# Designing a minibinder against a Paenibacillus DUF4367 domain-containing protein

The target is a DUF4367 domain-containing protein from Paenibacillus.

Target sequence: MKKMVAVVLSGMMLMSFTACSTNGSAKNNSQAPKSTQVIGAKNVQIPNPFQKFDSIAEAEAFAGVTMTLPSQVPAGYTQKLIEAIKNDMIQITYQSGDEQLVIRKAKGSKDISGDHNKYSENLSLTVGDKKVVTKGDDGKIRVATWIDGGYTYSISSTSDEAVLDAAAVSAMVDTIR

Starting binder: QYYTHNIEVTYENKDGVEIIVLIEAEIPKSYPDSEDLLEDIADILFDEAIDDDNIDEDEVKAKILEKLQ

Predicted structure:
């Protein structure tokens, strides 16, 4: 009987009279500190959230987002990867040699580019009725973002030789949906 | 490529023991910055770094998420 043990422990309260006579020695048993355990460093690598697909339609279904790709991209770029995050976003990668151009679309209004670099130029472009925020250096764009119709978009370049100028970005934004 | 986000998560288990877990989260640099994705990271960190059955799991996950923000 688990609860009968608790009743027996209540009977020990009568022994507290004798504990008063040992009060001086009990001062050495002042309240023990609350137990604290420190667990050493746990290294956790977060997996890449993107899954690859063979077709845009499959990626769109997985993401829950449809995307019209730009009708033109800078010369030399070809489509290389179709990717999506489940119920979140679609990502298309174009490549020219070692250089990549990445286009993303998702629901919402936040910057989804994943680019946290600092740039000396933080500007904007107008493309039709869209305001495109651009970031880059030396008159070249590394990241462009905009919001349209409840969706947020990004175009980014991994190239150290930025291939994107305002004209190229504007041409792509004009036809991306 | 990854960046390391070091966090210290403190919680009290159901026995009243204070637990401090040190986590080195390696996150892909291109990882999209959205609220739902931060919750996914917090869930992964909980599953991989918290090995304690005597807890309120939702409370500990919330503490992890707080440290990521």
């Amino acid at each position: 009987m688990k609860k009968m043990v608790a009743v027996v422990l209540s009977g020990m309260m009568l022994m507290s009279f004798t504990a008063c006579s040992t009060n001086g020695s009990a001062k050495n048993n002042s309240q023990a500190p609350k137990s604290t355990q420190v667990i050493g460093a746990k290294n956790v690598q977060i997996p890449n959230p993107f899954q690859k697909f063979d077709s845009i339609a499959e990626a769109e279904a997985f993401a829950g987002v449809t995307m019209t790709l730009p009708s033109q991209v800078p010369a030399g770029y070809t489509q290389k990867l179709i990717e999506a995050i489940k119920n979140d976003m679609i990502q298309i990668t174009y490549q020219s040699g070692d250089e990549q151009l990445v286009i993303r679309k998702a629901k919402g209004s936040k910057d989804i580019s994943g680019d946290h670099n600092k740039y000396s130029e933080n500007l904007s472009l107008t493309v039709g009725d869209k305001k495109v925020v651009t970031k880059g250096d030396d008159g070249k764009i590394r990241v462009a973002t905009w919001i349209d119709g409840g969706y947020t978009y990004s175009i980014s370049s991994t190239s150290d030789e930025a291939v994107l100028d305002a004209a190229a970005v504007s041409a792509m934004v004009d036809t991306i949906r | 490529q990854y960046y390391t986000h070091n966090i210290e998560v403190t919680y009290e288990n159901k026995d009243g023991v204070e637990i401090i877990v040190l986590i080195e989260a390696e996150i892909p640099k291109s990882y999209p910055d959205s609220e739902d994705l931060l919750e996914d990271i917090a869930d992964i960190l909980f599953d991989e770094a918290i090995d304690d059955d005597n807890i309120d799991e939702d409370e500990v996950k919330a503490k992890i998420l707080e440290k990521l923000q």

All structures and outcomes here come from computational prediction, and none has been tested experimentally.

## 1. Positions 14 and 17

Changing the binder's lysine 14 to isoleucine and valine 17 to glutamate leaves predicted binding essentially unchanged. Position 14 is in a loop and has no lasting target contact with either side chain. Val17, in the binder's second strand, rests against the target's Ser35 and Gln37, which Glu17 only grazes. That packing seems to contribute little, and the starting design remains the incumbent.

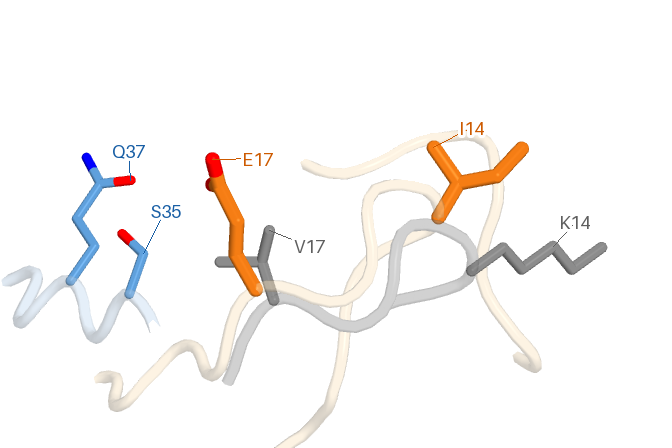
Valine 17 to glutamate and lysine 14 to isoleucine, with target Ser35 and Gln37; old side chains are gray, new ones orange and target residues blue. Each close-up shows one of several predicted models, with close polar atoms joined by dashes; the description keeps to bonds found in a majority of the models.

## 2. Positions 22 and 54

With leucine 22 to glutamate and asparagine 54 to aspartate, the binder is predicted to bind better. Leu22, in the second strand, makes backbone hydrogen bonds to the target's Ile39 and Lys42. Glu22 keeps these, adds a backbone bond to Ala41 and packs against Gly40. Loop position 54 has no persistent target contact before or after.

Closer strand pairing is a plausible explanation, though neither change is tested alone. Both carry forward in the new incumbent.

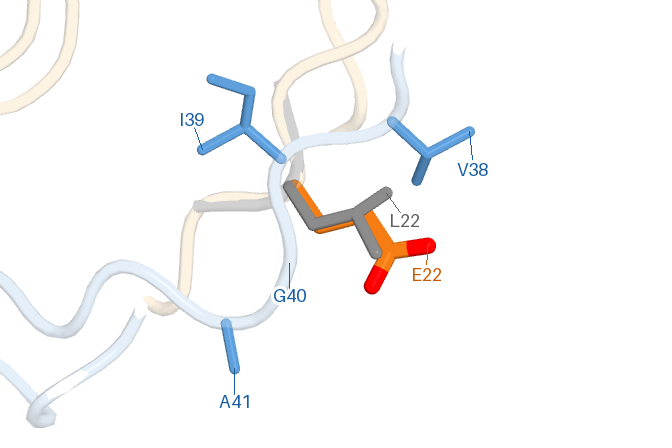
Leucine 22 to glutamate, beside target Val38, Ile39, Gly40 and Ala41.

## 3. Positions 18 and 44

Predicted affinity is far lower with glutamate 18 to tyrosine and isoleucine 44 to glutamate. In the incumbent, Glu18 pairs through its backbone with the target's Ser35 and Gln37 and hydrogen-bonds to Thr36. Ile44, in the binder's first helix, packs against target Ile46 and Pro47.

The variant has no reliable binding pose, so its contacts cannot be read. Putting a charge against nonpolar side chains is a likely cost, but the bulky tyrosine could also be responsible. Neither change is kept.

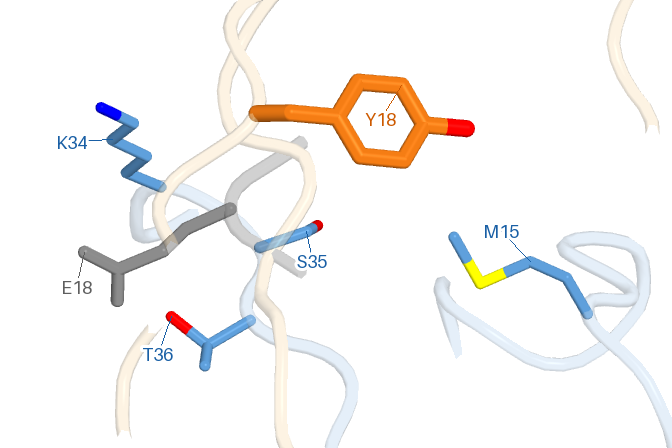
Glutamate 18 to tyrosine, overlaid on the earlier design's pose near target Lys34, Ser35 and Thr36.

## 4. Positions 26 and 48

The variant with glutamate 26 to histidine and glutamate 48 to isoleucine is predicted to bind worse. The strand residue Glu26 hydrogen-bonds to the target's Asn43 and Gln45. His26 keeps the Asn43 bond and the backbone pairing with Val44 and Ile46, but only packs against Gln45. In the helix, Ile48 touches target Val44 just as Glu48 does.

Nearby, binder Tyr2 gains a hydrogen bond to Gln45 and binder Glu24 loses one to Asn43. Glutamate may suit these amide side chains better, or removing negative charge may matter. The two changes cannot be separated, and both are dropped.

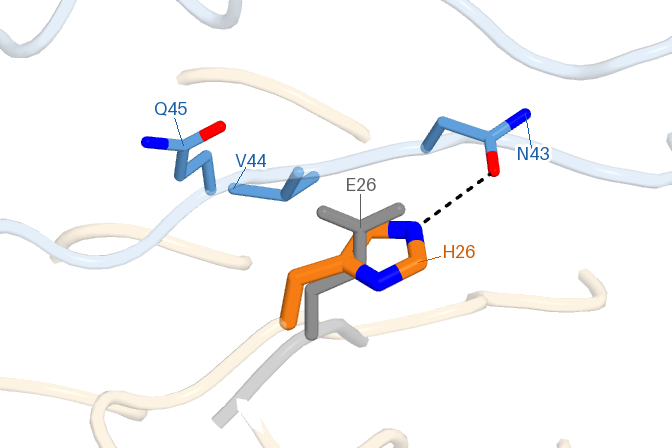
Glutamate 26 to histidine, with target Asn43, Val44 and Gln45.

## 5. Positions 23 and 27

Isoleucine 23 to glutamate and isoleucine 27 to phenylalanine make no appreciable difference to predicted binding. Both are in the second strand. Residue 23 only brushes the target's Lys42 and Val44 in either form, and Phe27 packs on target Ile46 as Ile27 does, so this contact appears to accept a larger hydrophobic group. Binder Glu22 loses its Gly40 and Ala41 contacts while others appear elsewhere, with no net effect. The incumbent stays.

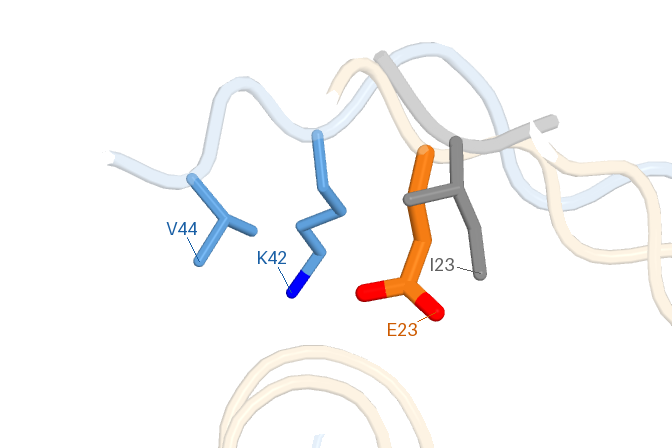
Isoleucine 23 to glutamate, near target Lys42 and Val44.

## 6. Position 19

Predicted affinity holds steady on changing isoleucine 19 to valine. Both side chains are beta-branched, which suits a strand, and both pack against the target's Ile39. A salt bridge from binder Glu12 to target Lys34 disappears, as it does in the previous variant, suggesting that it is dispensable. The incumbent keeps Ile19.

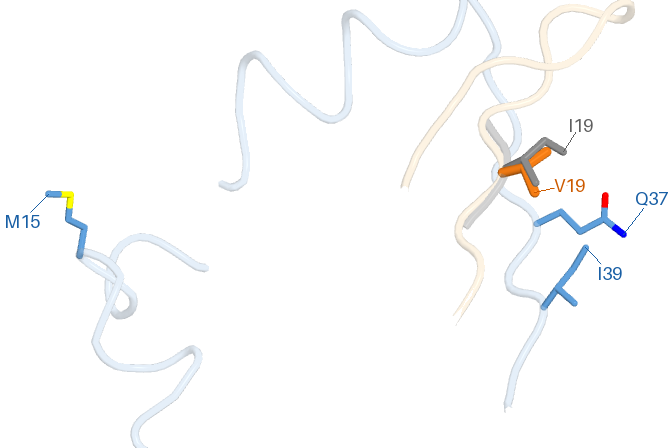
Isoleucine 19 to valine, with target Gln37 and Ile39.

## 7. Positions 18 and 24

Combining glutamate 18 to serine with glutamate 24 to lysine reduces predicted binding. Ser18 preserves the backbone pairing with the target's Ser35 and Gln37 but loses the hydrogen bond to Thr36. Further along the strand, Lys24 still pairs with target Lys42 and Val44, but trades a hydrogen bond to Asn43 for packing on Ala41 and Asn43.

The variant removes two acids and adds a positive charge opposite a strand carrying Lys34 and Lys42. Poorer electrostatics is a reasonable inference, though neither change can be singled out. Both are discarded.

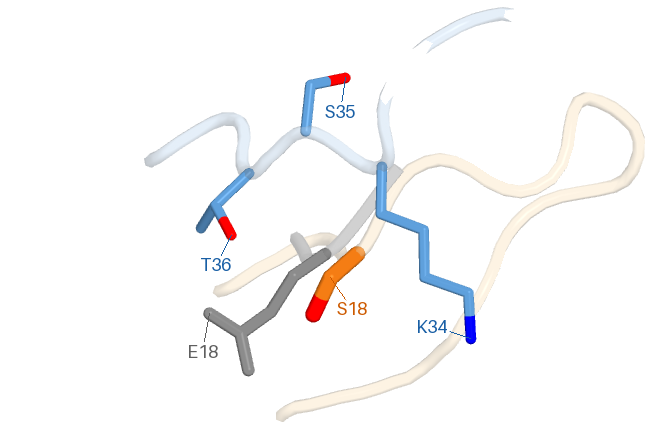
Glutamate 18 to serine, beside target Lys34, Ser35 and Thr36.

## 8. Position 30

Changing serine 30 to tyrosine improves predicted binding. Ser30, in the loop after the second strand, makes a backbone hydrogen bond to the target's Arg104. Tyr30 retains it and also packs against Gly114, Asp115 and Thr158.

The ring probably helps by covering surface that serine cannot reach, and tyrosine, with its polar tip, suits such partly polar surroundings. Some strand contacts rearrange too, with binder Glu24 now pairing with target Ala41. This single change earns the gain and joins the incumbent.

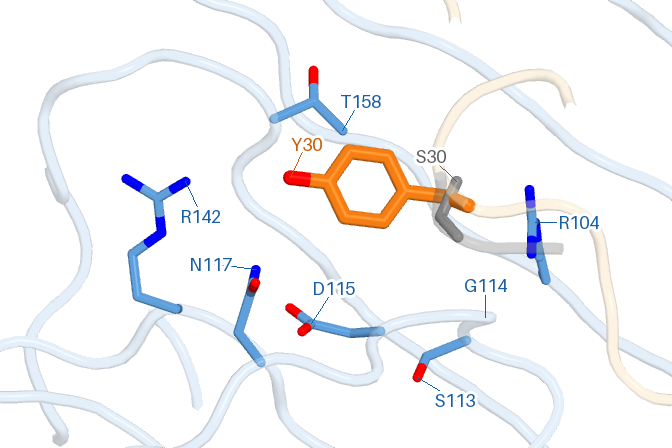
Serine 30 to tyrosine, among target Arg104, Gly114, Asp115 and Thr158.

## 9. Position 24

Glutamate 24 to glutamine gives about the same predicted affinity. In the incumbent, Glu24 pairs through its backbone with the target's Ala41, Asn43 and Val44 and packs on Lys42. Gln24 holds only the Val44 pairing. Neither the negative charge nor those extra contacts appear necessary, and the incumbent is retained.

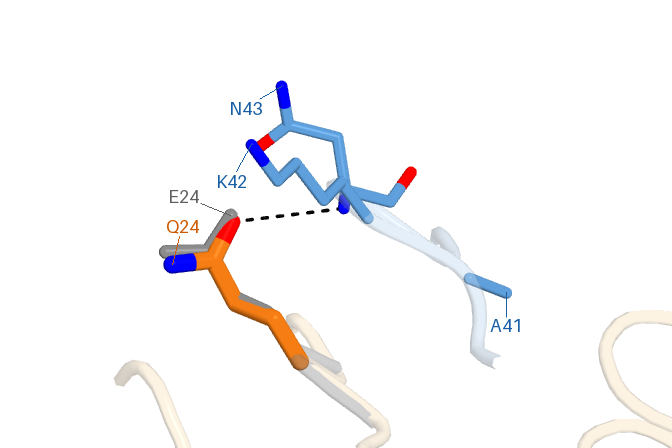
Glutamate 24 to glutamine, with target Ala41, Lys42 and Asn43.

## 10. Positions 31 and 48

With tyrosine 31 to glutamate and glutamate 48 to lysine, the design is predicted to bind much worse. The loop residue Tyr31 packs on the target's Ile46 and Pro49. Glu31 leaves that patch and makes only glancing contact with Asp111, Gly114 and His116, and the binder shifts on the target. Lys48 keeps the helix's contact with target Val44.

Losing an aromatic anchor is the more visible explanation, although the charge reversal at 48 may contribute. Neither change carries forward.

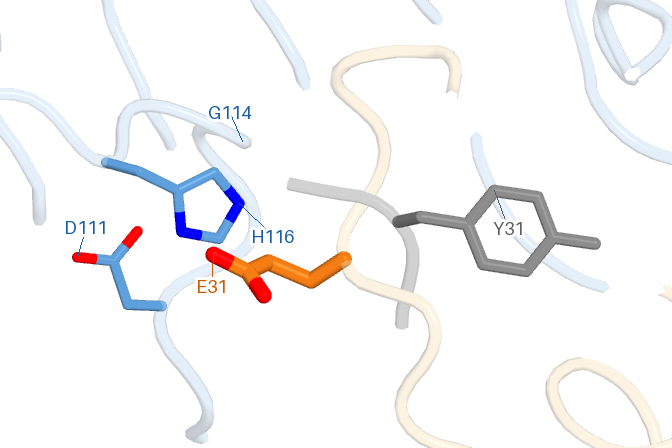
Tyrosine 31 to glutamate, near target Asp111, Gly114 and His116.

## 11. Position 24

Predicted binding is little affected by glutamate 24 to methionine. Met24 packs on the target's Ala41, and its backbone pairs with Lys42 and Val44 instead of Ala41, Asn43 and Val44. The strands stay joined with a nonpolar side chain here, which suggests that the backbone does most of the work. The incumbent stands.

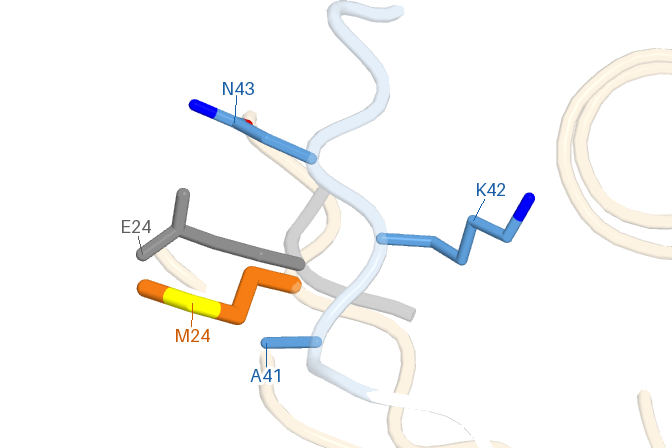
Glutamate 24 to methionine, beside target Ala41, Lys42 and Asn43.

## 12. Positions 18 and 24

Glutamate 18 to aspartate together with glutamate 24 to threonine leaves predicted affinity about level. Asp18 gives up the hydrogen bond to the target's Thr36, forms a salt bridge with Lys34 and keeps its backbone pairing. Thr24 preserves the pairing with target Ala41, Asn43 and Val44 but no longer packs on Lys42.

Unlike the serine and lysine pair in variant 7, this one keeps an acid at 18 and adds no positive charge, which may explain why it is tolerated. It does not displace the incumbent.

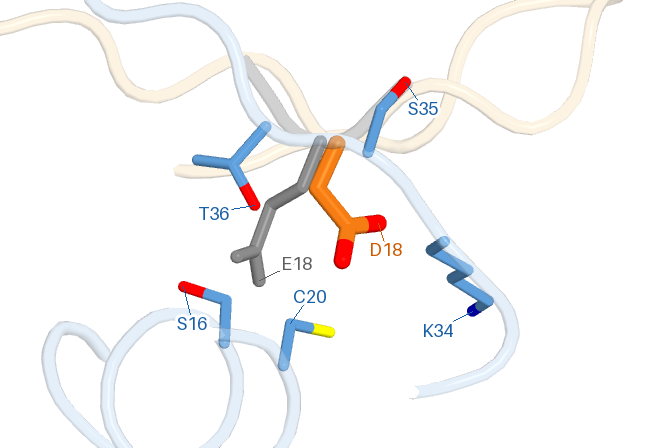
Glutamate 18 to aspartate, with target Lys34, Ser35 and Thr36.

## 13. Positions 22 and 32

Changing glutamate 22 to tyrosine and proline 32 to glutamate sharply reduces predicted binding. Tyr22 still packs on the target's Val38, but its backbone pairs with Lys42 instead of Ile39 and Ala41. In the loop, Pro32 nestles against target Phe50, Met89 and Arg104, whereas Glu32 loses all of these and only skims His116. The binder's pose moves.

A flexible, charged side chain is probably a poor substitute for proline's compact ring on this largely hydrophobic patch. The altered strand pairing could share the blame, and both changes are dropped.

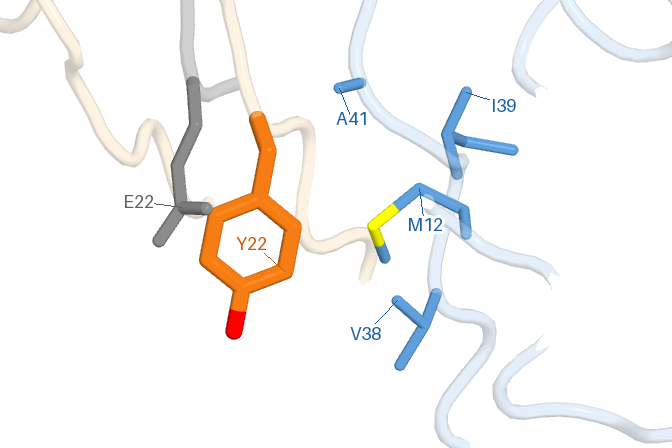
Glutamate 22 to tyrosine, near target Val38, Ile39 and Ala41.

## 14. Positions 24 and 50

The variant with glutamate 24 to tyrosine and isoleucine 50 to threonine is predicted to bind about as well as the incumbent. Tyr24 keeps the backbone pairing with the target's Ala41, Asn43 and Val44 and the packing on Lys42, so there seems to be room for a ring. In the loop after the helix, Thr50 packs on target Ile39, which Ile50 scarcely reaches. This brings no net gain, and neither change is adopted.

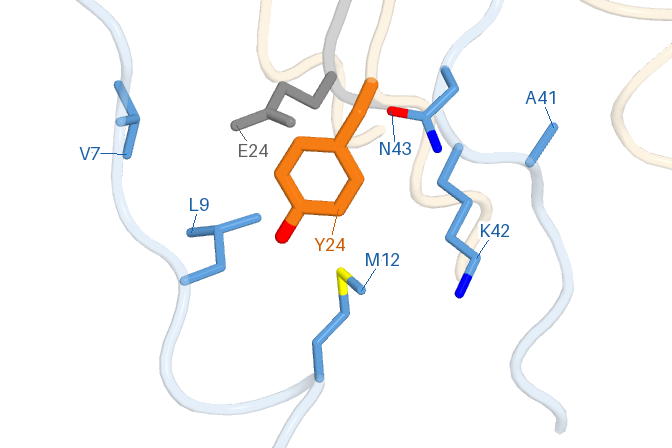
Glutamate 24 to tyrosine, with target Ala41, Lys42 and Asn43.

## 15. Position 28

Proline 28 to aspartate gives much lower predicted affinity. Pro28, at the end of the second strand, packs on the target's Ile46. Asp28 loses this contact and makes only a faint one with Asn48, while contacts further back along the strand rearrange.

This change is made alone, so the loss belongs to position 28. Proline likely supplies both a nonpolar surface for Ile46 and a rigid entry into the loop carrying binder Tyr30, Tyr31 and Pro32. The incumbent keeps its proline.

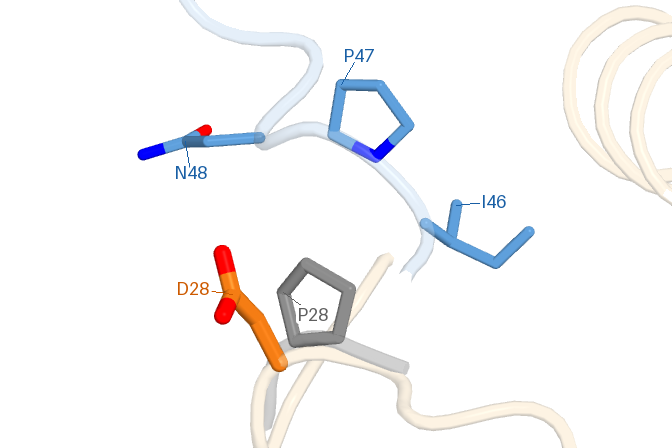
Proline 28 to aspartate, beside target Ile46, Pro47 and Asn48.

## 16. Position 24

Shortening glutamate 24 to aspartate leaves predicted binding much as it is. Asp24 pairs with the target's Lys42 and Val44 through its backbone, as Met24 does, and gives up the Ala41 and Asn43 bonds. This part of the target strand appears to accommodate more than one pairing arrangement. The incumbent remains.

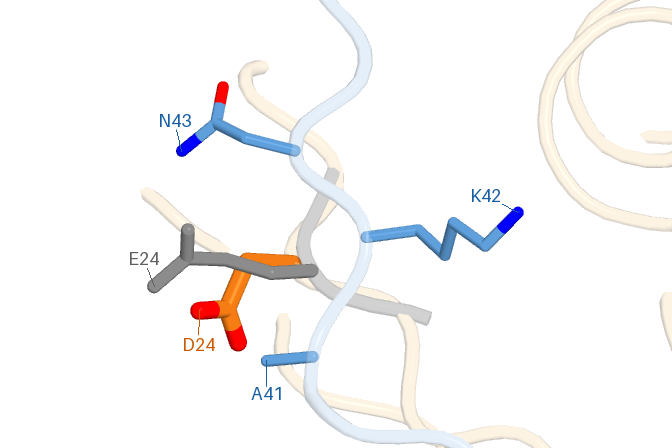
Glutamate 24 to aspartate, with target Ala41, Lys42 and Asn43.

## 17. Position 51

With aspartate 51 to serine, predicted affinity is effectively the same. Neither residue makes sustained contact with the target from this loop, so a neutral result is unsurprising. Binder Pro32 loses its packing on target Arg104 at no evident cost. The change is not kept.

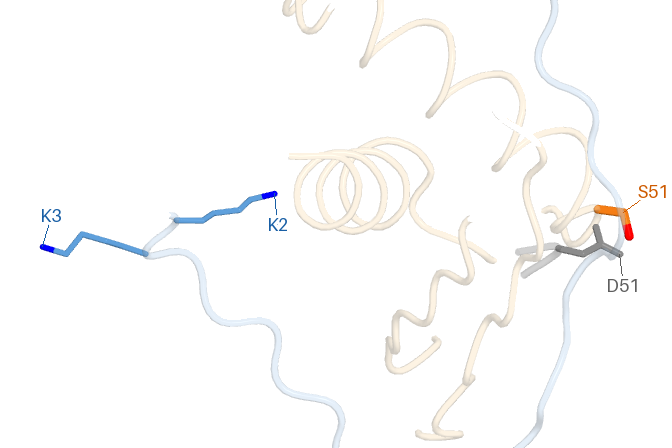
Aspartate 51 to serine, shown with target Lys2 and Lys3.

## The final design and what the target wants

The best design is variant 8, which carries leucine 22 to glutamate, asparagine 54 to aspartate and serine 30 to tyrosine. It is predicted to bind far better than the starting design, and its interface is modelled with confidence.

Final binder: QYYTHNIEVTYENKDGVEIIVEIEAEIPKYYPDSEDLLEDIADILFDEAIDDDDIDEDEVKAKILEKLQ

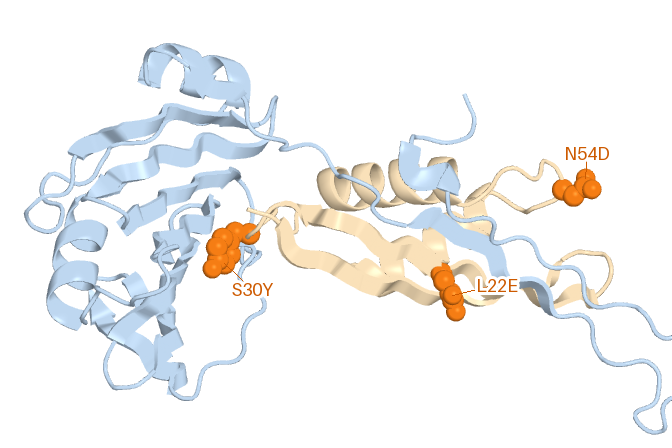
The final complex, with the target in pale blue, the binder in pale orange and the side chains that differ from the start as orange spheres.

The predictions favor a binder strand that pairs along the target from Ser35 to Ile46, through the backbone of binder residues 18, 20, 22, 24 and 26. Side chains here have some freedom: position 24 accepts glutamine, methionine, threonine, tyrosine and aspartate, and positions 19 and 27 accept other hydrophobic residues. Acids at 18, 22 and 26 are the safer choice, though the evidence comes from paired changes.

The more demanding region appears to be the hydrophobic surface around target Ile46, Pro47, Pro49, Phe50 and Met89. The predictions favor covering it with binder Pro28, Tyr31, Pro32 and Ile44, supported in the model by Ile41 and Leu45, which are never varied. Tyrosine at 30 extends the interface to target Gly114, Asp115 and Thr158 and gives the clearest single gain.

Above all, the predictions argue against charges on that hydrophobic surface. Every large loss includes an acid at binder position 28, 31, 32 or 44, although only 28 is tested alone. Lysine at 24 or 48 also warrants caution, since each appears only in a paired variant predicted to bind worse.